A phenylalanine on a surface helix, flanked by charged side chains, marked the site where this 76-residue minibinder met its target, an HNH nuclease domain-containing protein from Cupriavidus taiwanensis. All structures and binding effects described here were predicted, and none were measured.

Target sequence: MSSQKFSAAQREAIYKAHNGKCVYTRQLLDLASFHIDHVVPEELADDQTALEEVKRKLNLDEKFDLFGYANLLLATPGANMQKGSRVFNPDDCRFYLGIAEAKKPDVLGHLRVIAS

Starting binder: QELTREDARDYEDGFVRAAEVNGGVSLSAILRALSREAARALLRRPPEEFSEDDRFSPARLRRLFRSFARLVFRRR

Predicted structure:
């Protein structure tokens, strides 16, 4: 479970952009019970040295936002709990970041629709 | 669990971006990231289409996963 807070609008926009699918299992998730997973763990916000090492290893922009939509995916509660605060190896992490990065415009688009 | 067009698009997006950053993606990295069903669908392709030593370029990955999406759509 993330300590980052999401509004109902954010949860809906993220869910819709990701087609309601768990990134790990590709199973359709219940809108009432899905988890939002951080690809690069949000716990690294508390460990600047570890965060900088991960950014270096993954060639992340210095402006990379741990809490931005490009770091967020959907997961079943079980898959999210099993991952916990682990950092995937760099190649696998880059794959998951690639999905989240591709979805970010869709998340923003859904938010604009909801706000109108 | 059944694979959809959206699953294939997500795989394409993830692997293409990884390949752009890393100069390719190995077959083993692809197989680690796919769901079990998706990995089995990939491996039904003729084995001469890939080698464990290959690195998949962004262009090859686009072709692979767009072809893969058509196979999922045509399930019987």
């Amino acid at each position: 479970m993330s300590s980052q807070k999401f509004s109902a609008a954010q949860r809906e926009a993220i869910y819709k952009a990701h087609n309601g699918k768990c990134v790990y299992t590709r199973q359709l998730l219940d809108l009432a019970s899905f988890h939002i997973d951080h690809v690069v763990p949000e716990e690294l916000a508390d460990d600047q040295t570890a965060l900088e090492e991960v950014k270096r290893k993954l060639n992340l922009d210095e402006k990379f936002d741990l809490f931005g939509y490009a770091n967020l995916l959907l997961a079943t509660p079980g898959a999210n709990m099993q991952k916990g605060s682990r950092v995937f190896n760099p190649d696998d992490c880059r794959f998951y970041l690639g999905i989240a990065e591709a979805k970010k415009p869709d998340v923003l688009g859904h938010l604009r629709v909801i706000a109108s | 669990q059944e694979l959809t067009r959206e699953d294939a698009r997500d795989y394409e997006d993830g692997f293409v971006r990884a390949a752009e950053v890393n100069g390719g993606v190995s077959l083993s990295a692809i197989l680690r990231a796919l769901s079990r069903e998706a990995a089995r669908a990939l491996l039904r392709r003729p084995p001469e289409e890939f080698s464990e030593d290959d690195r998949f370029s962004p262009a090859r990955l686009r072709r692979l996963f767009r072809s893969f999406a058509r196979l999922v759509f045509r399930r019987r």

That phenylalanine was the target's F95, touched by both the first and second helices of the binder. To one side lay the target's basic K21, R26 and K103, and to the other its acidic D91 and D92. Each step made one substitution in the incumbent, the best design up to that point.

## Step 1: D7S

D7, on the binder's first helix, formed salt bridges with the target's K21 and R26. Bearing the D7S substitution, the binder was predicted to bind with about the same strength, so the starting design stayed. The serine only grazed R26, and binder residues D10 and Y11 stopped packing against that arginine. However, the binder's Q1 now leaned on R26, while its E6 paired with K21 and hydrogen-bonded to the target's N19, which may have compensated.

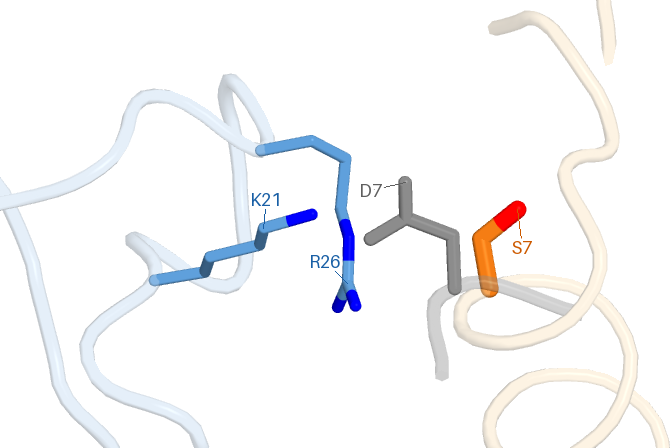
D7S beside the target's K21 and R26, with the old side chain in gray, the new one in orange and target residues in blue. The close-ups each come from a single predicted structure, whose polar contacts are dashed; the description keeps to bonds found in a majority of the models.

## Step 2: D10Y

One turn along, D10 formed salt bridges with the target's R26 and K103 and rested against R26 and I99. The bottom line on D10Y was far poorer predicted binding, and it was dropped. The tyrosine hydrogen-bonded to the target's H18 and packed against H18, V23, I99 and K103, but the binder shifted and its A18 came away from the target's R94. The ring was probably too bulky to fit in the original orientation.

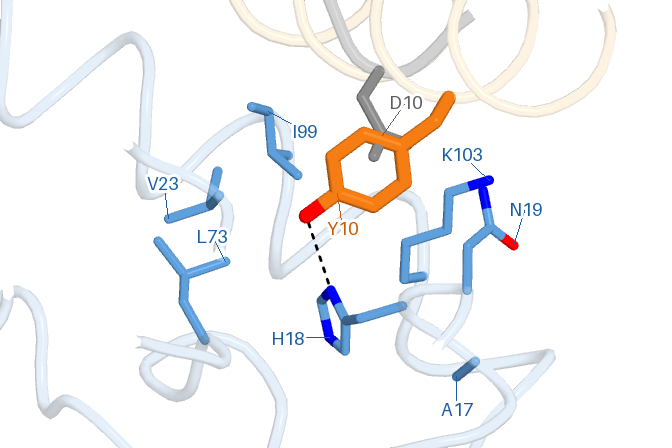
D10Y among the target's H18, V23, I99, K103 and nearby residues.

## Step 3: F15E

F15, also on the first helix, packed against the target's F95. Variant F15E behaved as a severely compromised binder in the prediction and was discarded. No reliable bound arrangement emerged, leaving no new contacts to read. Trading an aromatic ring for a carboxylate likely removed nonpolar packing and put a charge where it would be costly to bury.

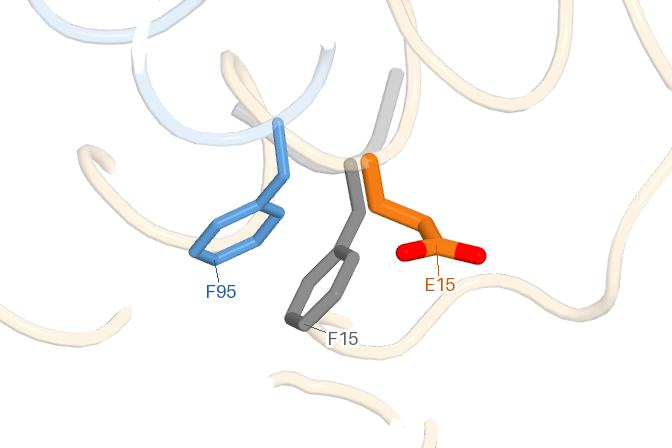
F15E next to the target's F95.

## Step 4: A33I

A33, on the second helix, touched the target's F95 with its small methyl group. A33I, when placed in the incumbent, shifted predicted binding favorably and was carried forward. Isoleucine kept the F95 contact and also reached the target's D92. Elsewhere, the binder's S26 and R32 gained hydrogen bonds to the target's D91 and N89, respectively. The larger nonpolar side chain plausibly filled space that alanine had left open beside the ring.

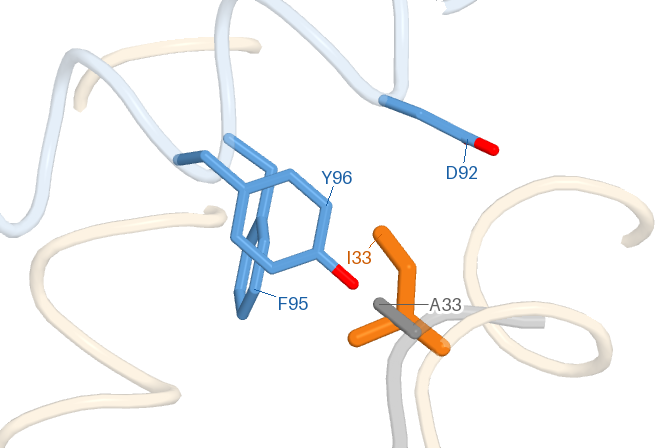
A33I with the target's D92, F95 and Y96.

## Step 5: E6N

Near the start of the first helix, E6 lay against the target's N19. With E6N, the binder was expected to hold the target about as strongly as before, and the incumbent stood. Asparagine made the same contact, suggesting that it needed neither glutamate's charge nor its length.

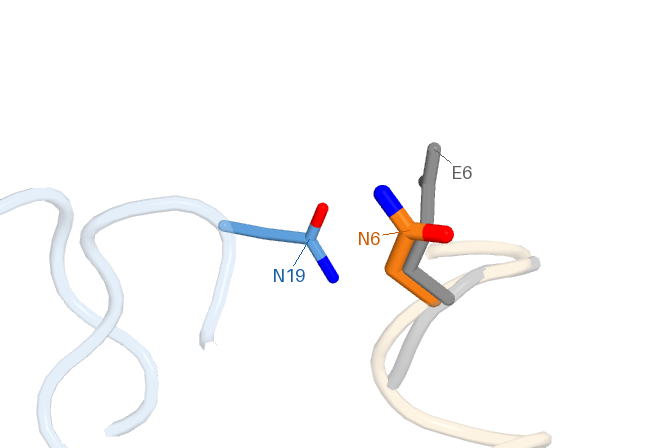
E6N beside the target's N19.

## Step 6: S26N

The binder's S26, in the loop leading into the second helix, hydrogen-bonded to the target's D91. For S26N, the verdict was essentially unaffected predicted binding, so serine stayed. Asparagine hardly reached D91, and the binder's A29 lost its contact there too. The hydrogen bond seemed to be worth little, as is common where water can take a partner's place.

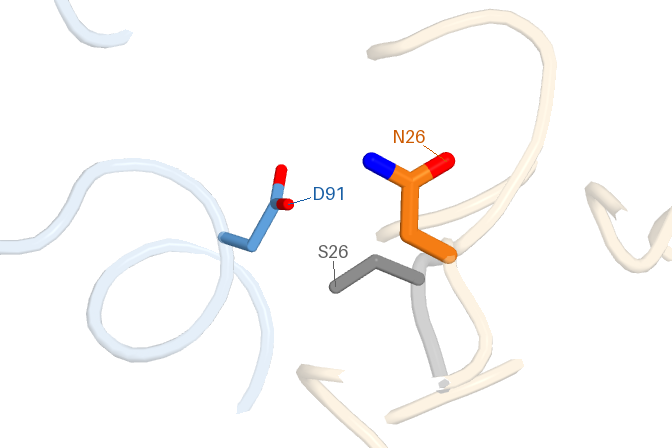
S26N near the target's D91.

## Step 7: F15T

This step returned to the binder's F15 and its contact with the target's F95. Variant F15T was modelled as a weaker binder than the incumbent and was not kept. Threonine only brushed F95. Since this replacement carried no charge, the result suggested that losing the large nonpolar surface was itself costly, with glutamate's charge perhaps an added penalty in step 3.

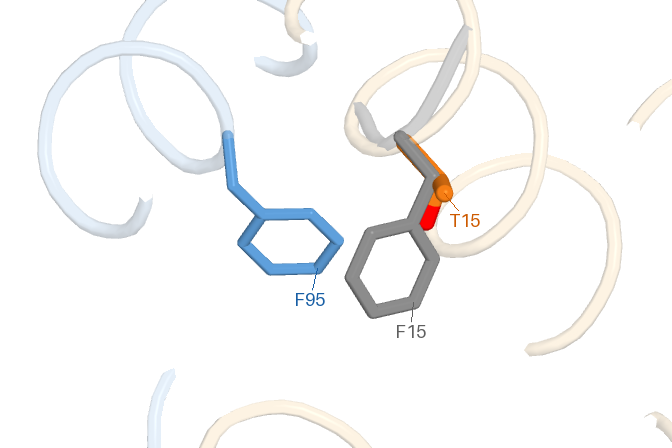
F15T facing the target's F95.

## Step 8: D10K

In the incumbent, D10 still paired with the target's R26 and K103. Introducing D10K shifted predicted binding sharply for the worse, and the aspartate was retained. The model could not place this binder with confidence. Lysine presumably brought a long, positively charged side chain up against target residues that were already positive.

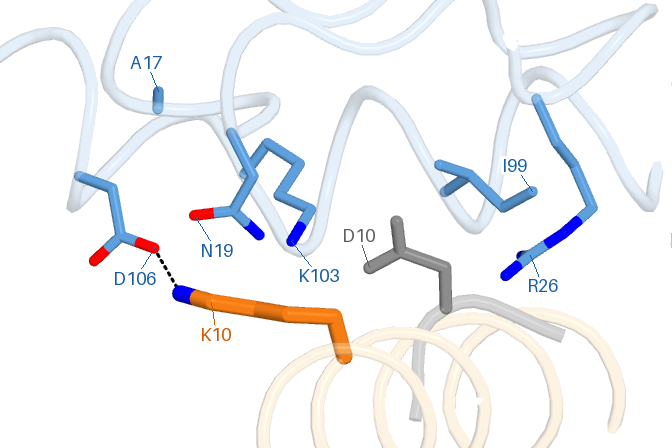
D10K with the target's R26, I99, K103 and surrounding residues.

## Step 9: A29G

A29, on the second helix, rested against the target's D91. Carrying A29G, the binder had roughly unchanged computed binding strength, and the incumbent remained. Glycine made no lasting contact with the target. The binder's S26 lost its hydrogen bond to D91, and its I33 exchanged the target's D92 for Y96. Alanine's methyl group had apparently contributed little.

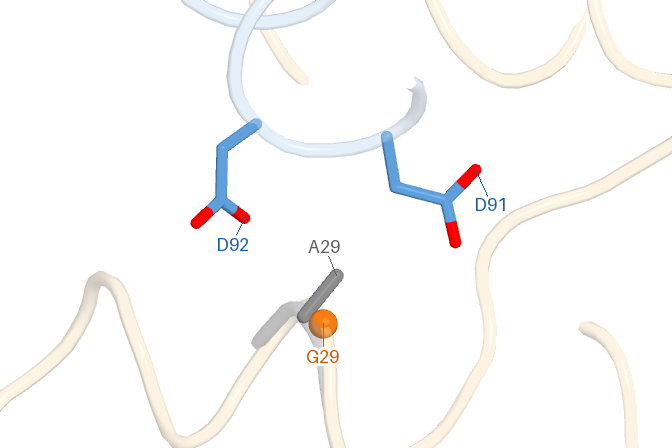
A29G opposite the target's D91 and D92.

## Step 10: R17Q

R17, on the first helix, lay along the target's G98, E101 and A102 and formed a salt bridge with E101. The upshot of R17Q was no real change in predicted binding, so it was not adopted. Glutamine stayed against G98 and hydrogen-bonded to its backbone, as well as to the target's R94 and E101. These neutral polar contacts appeared to stand in for the salt bridge.

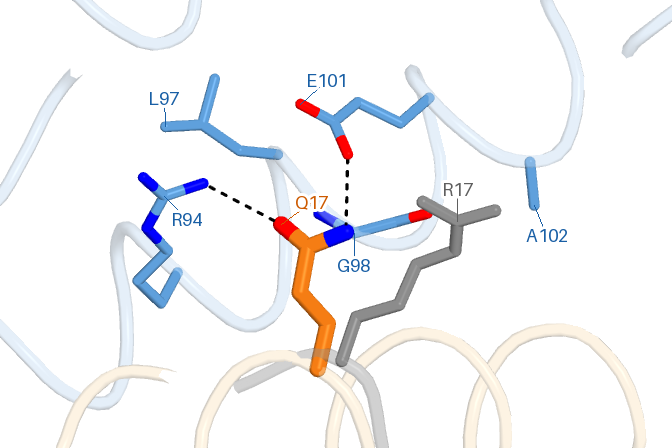
R17Q with the target's R94, L97, G98, E101 and A102.

## Step 11: A29H

Next, histidine replaced A29, the binder's small contact with the target's D91. Variant A29H was predicted to be about equivalent to the incumbent, which stayed in place. Histidine packed against the target's D91 and D92, hydrogen-bonding to the backbone of the former and to the latter. Meanwhile, the binder's N22 and S26 lost hydrogen bonds to D91, and its R32 lost the one to the target's N89. The new polar contacts may simply have replaced old ones.

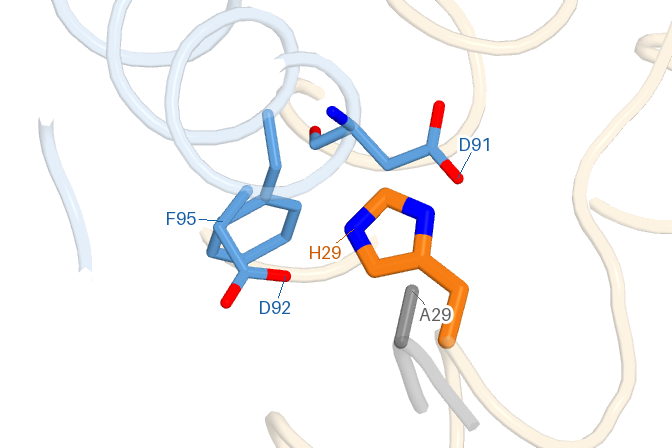
A29H beside the target's D91, D92 and F95.

## Step 12: R55E

R55, in a later loop of the binder, made only glancing contact with the target's D91. Placed in the incumbent, R55E left predicted binding about where it was and went no further. Glutamate had no consistent target partner, and the binder's N22 and A29 lost their contacts with D91. The position was probably too peripheral for a charge reversal to matter.

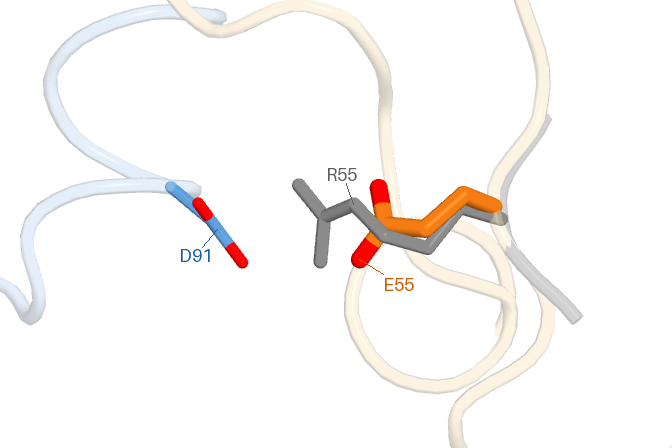
R55E near the target's D91.

## Step 13: A29L

The binder's A29, still touching the target's D91, was now changed to leucine. Bearing A29L, the binder was predicted to bind more strongly, and it became the incumbent, with A33I retained. Leucine packed against the target's D91, D92 and F95. The binder's I33 moved from D92 to Y96, while the hydrogen bonds from its S26 to D91 and its R32 to N89 disappeared.

Each of those side effects had also appeared with glycine or histidine here, without a predicted benefit. What set leucine apart was its reach to F95, making that nonpolar contact the likeliest source of the gain.

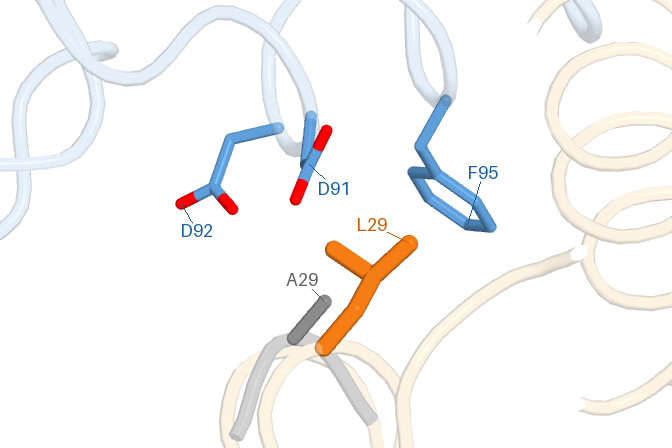
A29L with the target's D91, D92 and F95.

## Step 14: Y11F

Y11, on the first helix, packed against the target's R26 and F95. For Y11F, the bottom line was much the same expected binding, so tyrosine stayed. Phenylalanine preserved both contacts, and the binder's N22 gained a hydrogen bond to the target's N59. The ring seemed to do the packing, with little help from the hydroxyl.

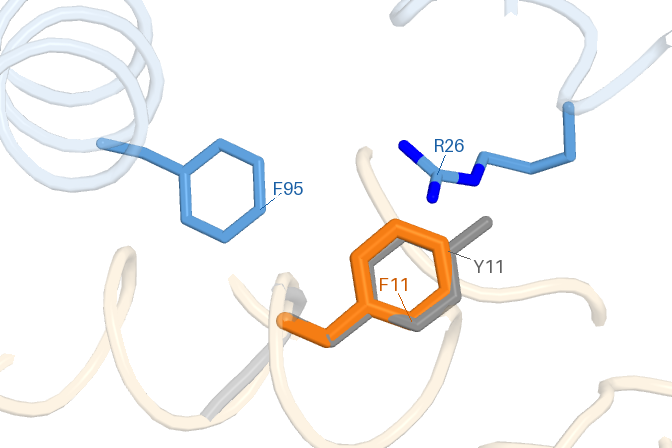
Y11F with the target's R26 and F95.

## Step 15: D10T

Threonine was then tried in place of D10, the binder's salt-bridge partner for the target's R26 and K103. Variant D10T behaved much like the incumbent in the prediction and did not displace it. Threonine packed against the target's R26 and I99 and hydrogen-bonded to K103. A negative charge was therefore apparently optional. Taken with tyrosine and lysine, this suggested a spot suited to a compact polar side chain without positive charge.

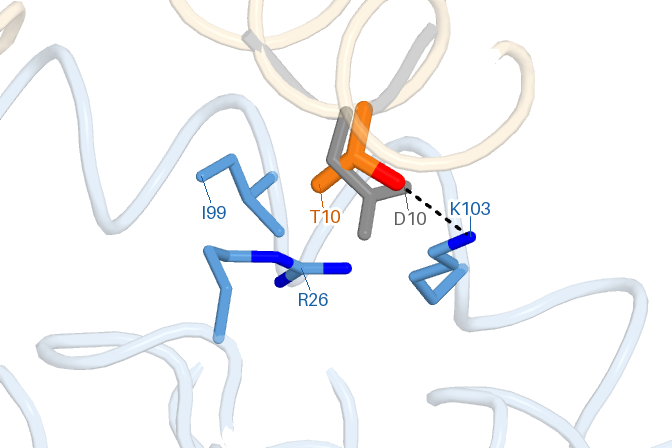
D10T among the target's R26, I99 and K103.

## Step 16: T4E

T4, just ahead of the binder's first helix, hydrogen-bonded to the target's K21. Adding T4E to the incumbent made no clear difference to predicted binding, and it was left out. Both the new glutamate and the binder's E6 formed salt bridges with K21. Such pairs at the edge of an interface may gain little over their interactions with water.

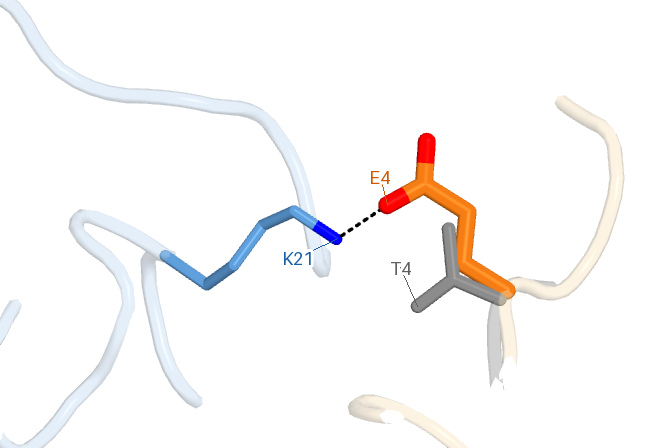
T4E beside the target's K21.

## What the target wanted

The best design carried A33I and A29L. It had a confidently modelled interface and was predicted to bind far better than the starting design.

Final binder: QELTREDARDYEDGFVRAAEVNGGVSLSLILRILSREAARALLRRPPEEFSEDDRFSPARLRRLFRSFARLVFRRR

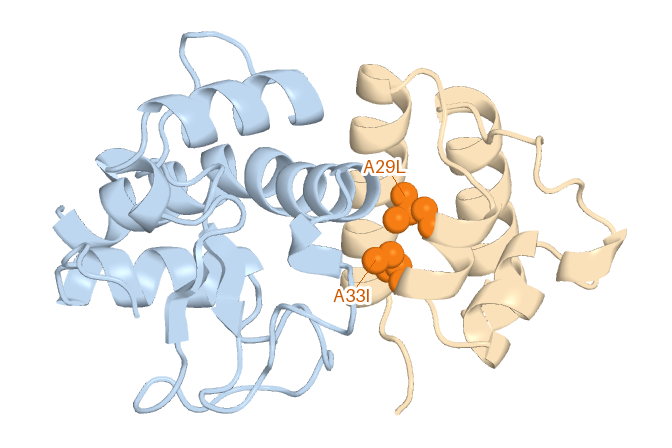
The whole final complex, with the target in pale blue, the binder in pale orange and the side chains that differ from the start as orange spheres.

Above all, the predictions favored nonpolar packing around the target's F95. On the binder, that meant phenylalanine at 15, leucine at 29 and isoleucine at 33, alongside an aromatic ring at 11, where tyrosine and phenylalanine served equally. Facing the target's R26 and K103, binder position 10 suited a compact aspartate or threonine.

The polar rim was more forgiving. Single substitutions at binder positions 4, 6, 7, 17, 26 and 55 left predicted binding about the same, whether they added or removed salt bridges and hydrogen bonds. What the predictions warned against was a small polar or acidic residue at 15, and a bulky ring or positive charge at 10.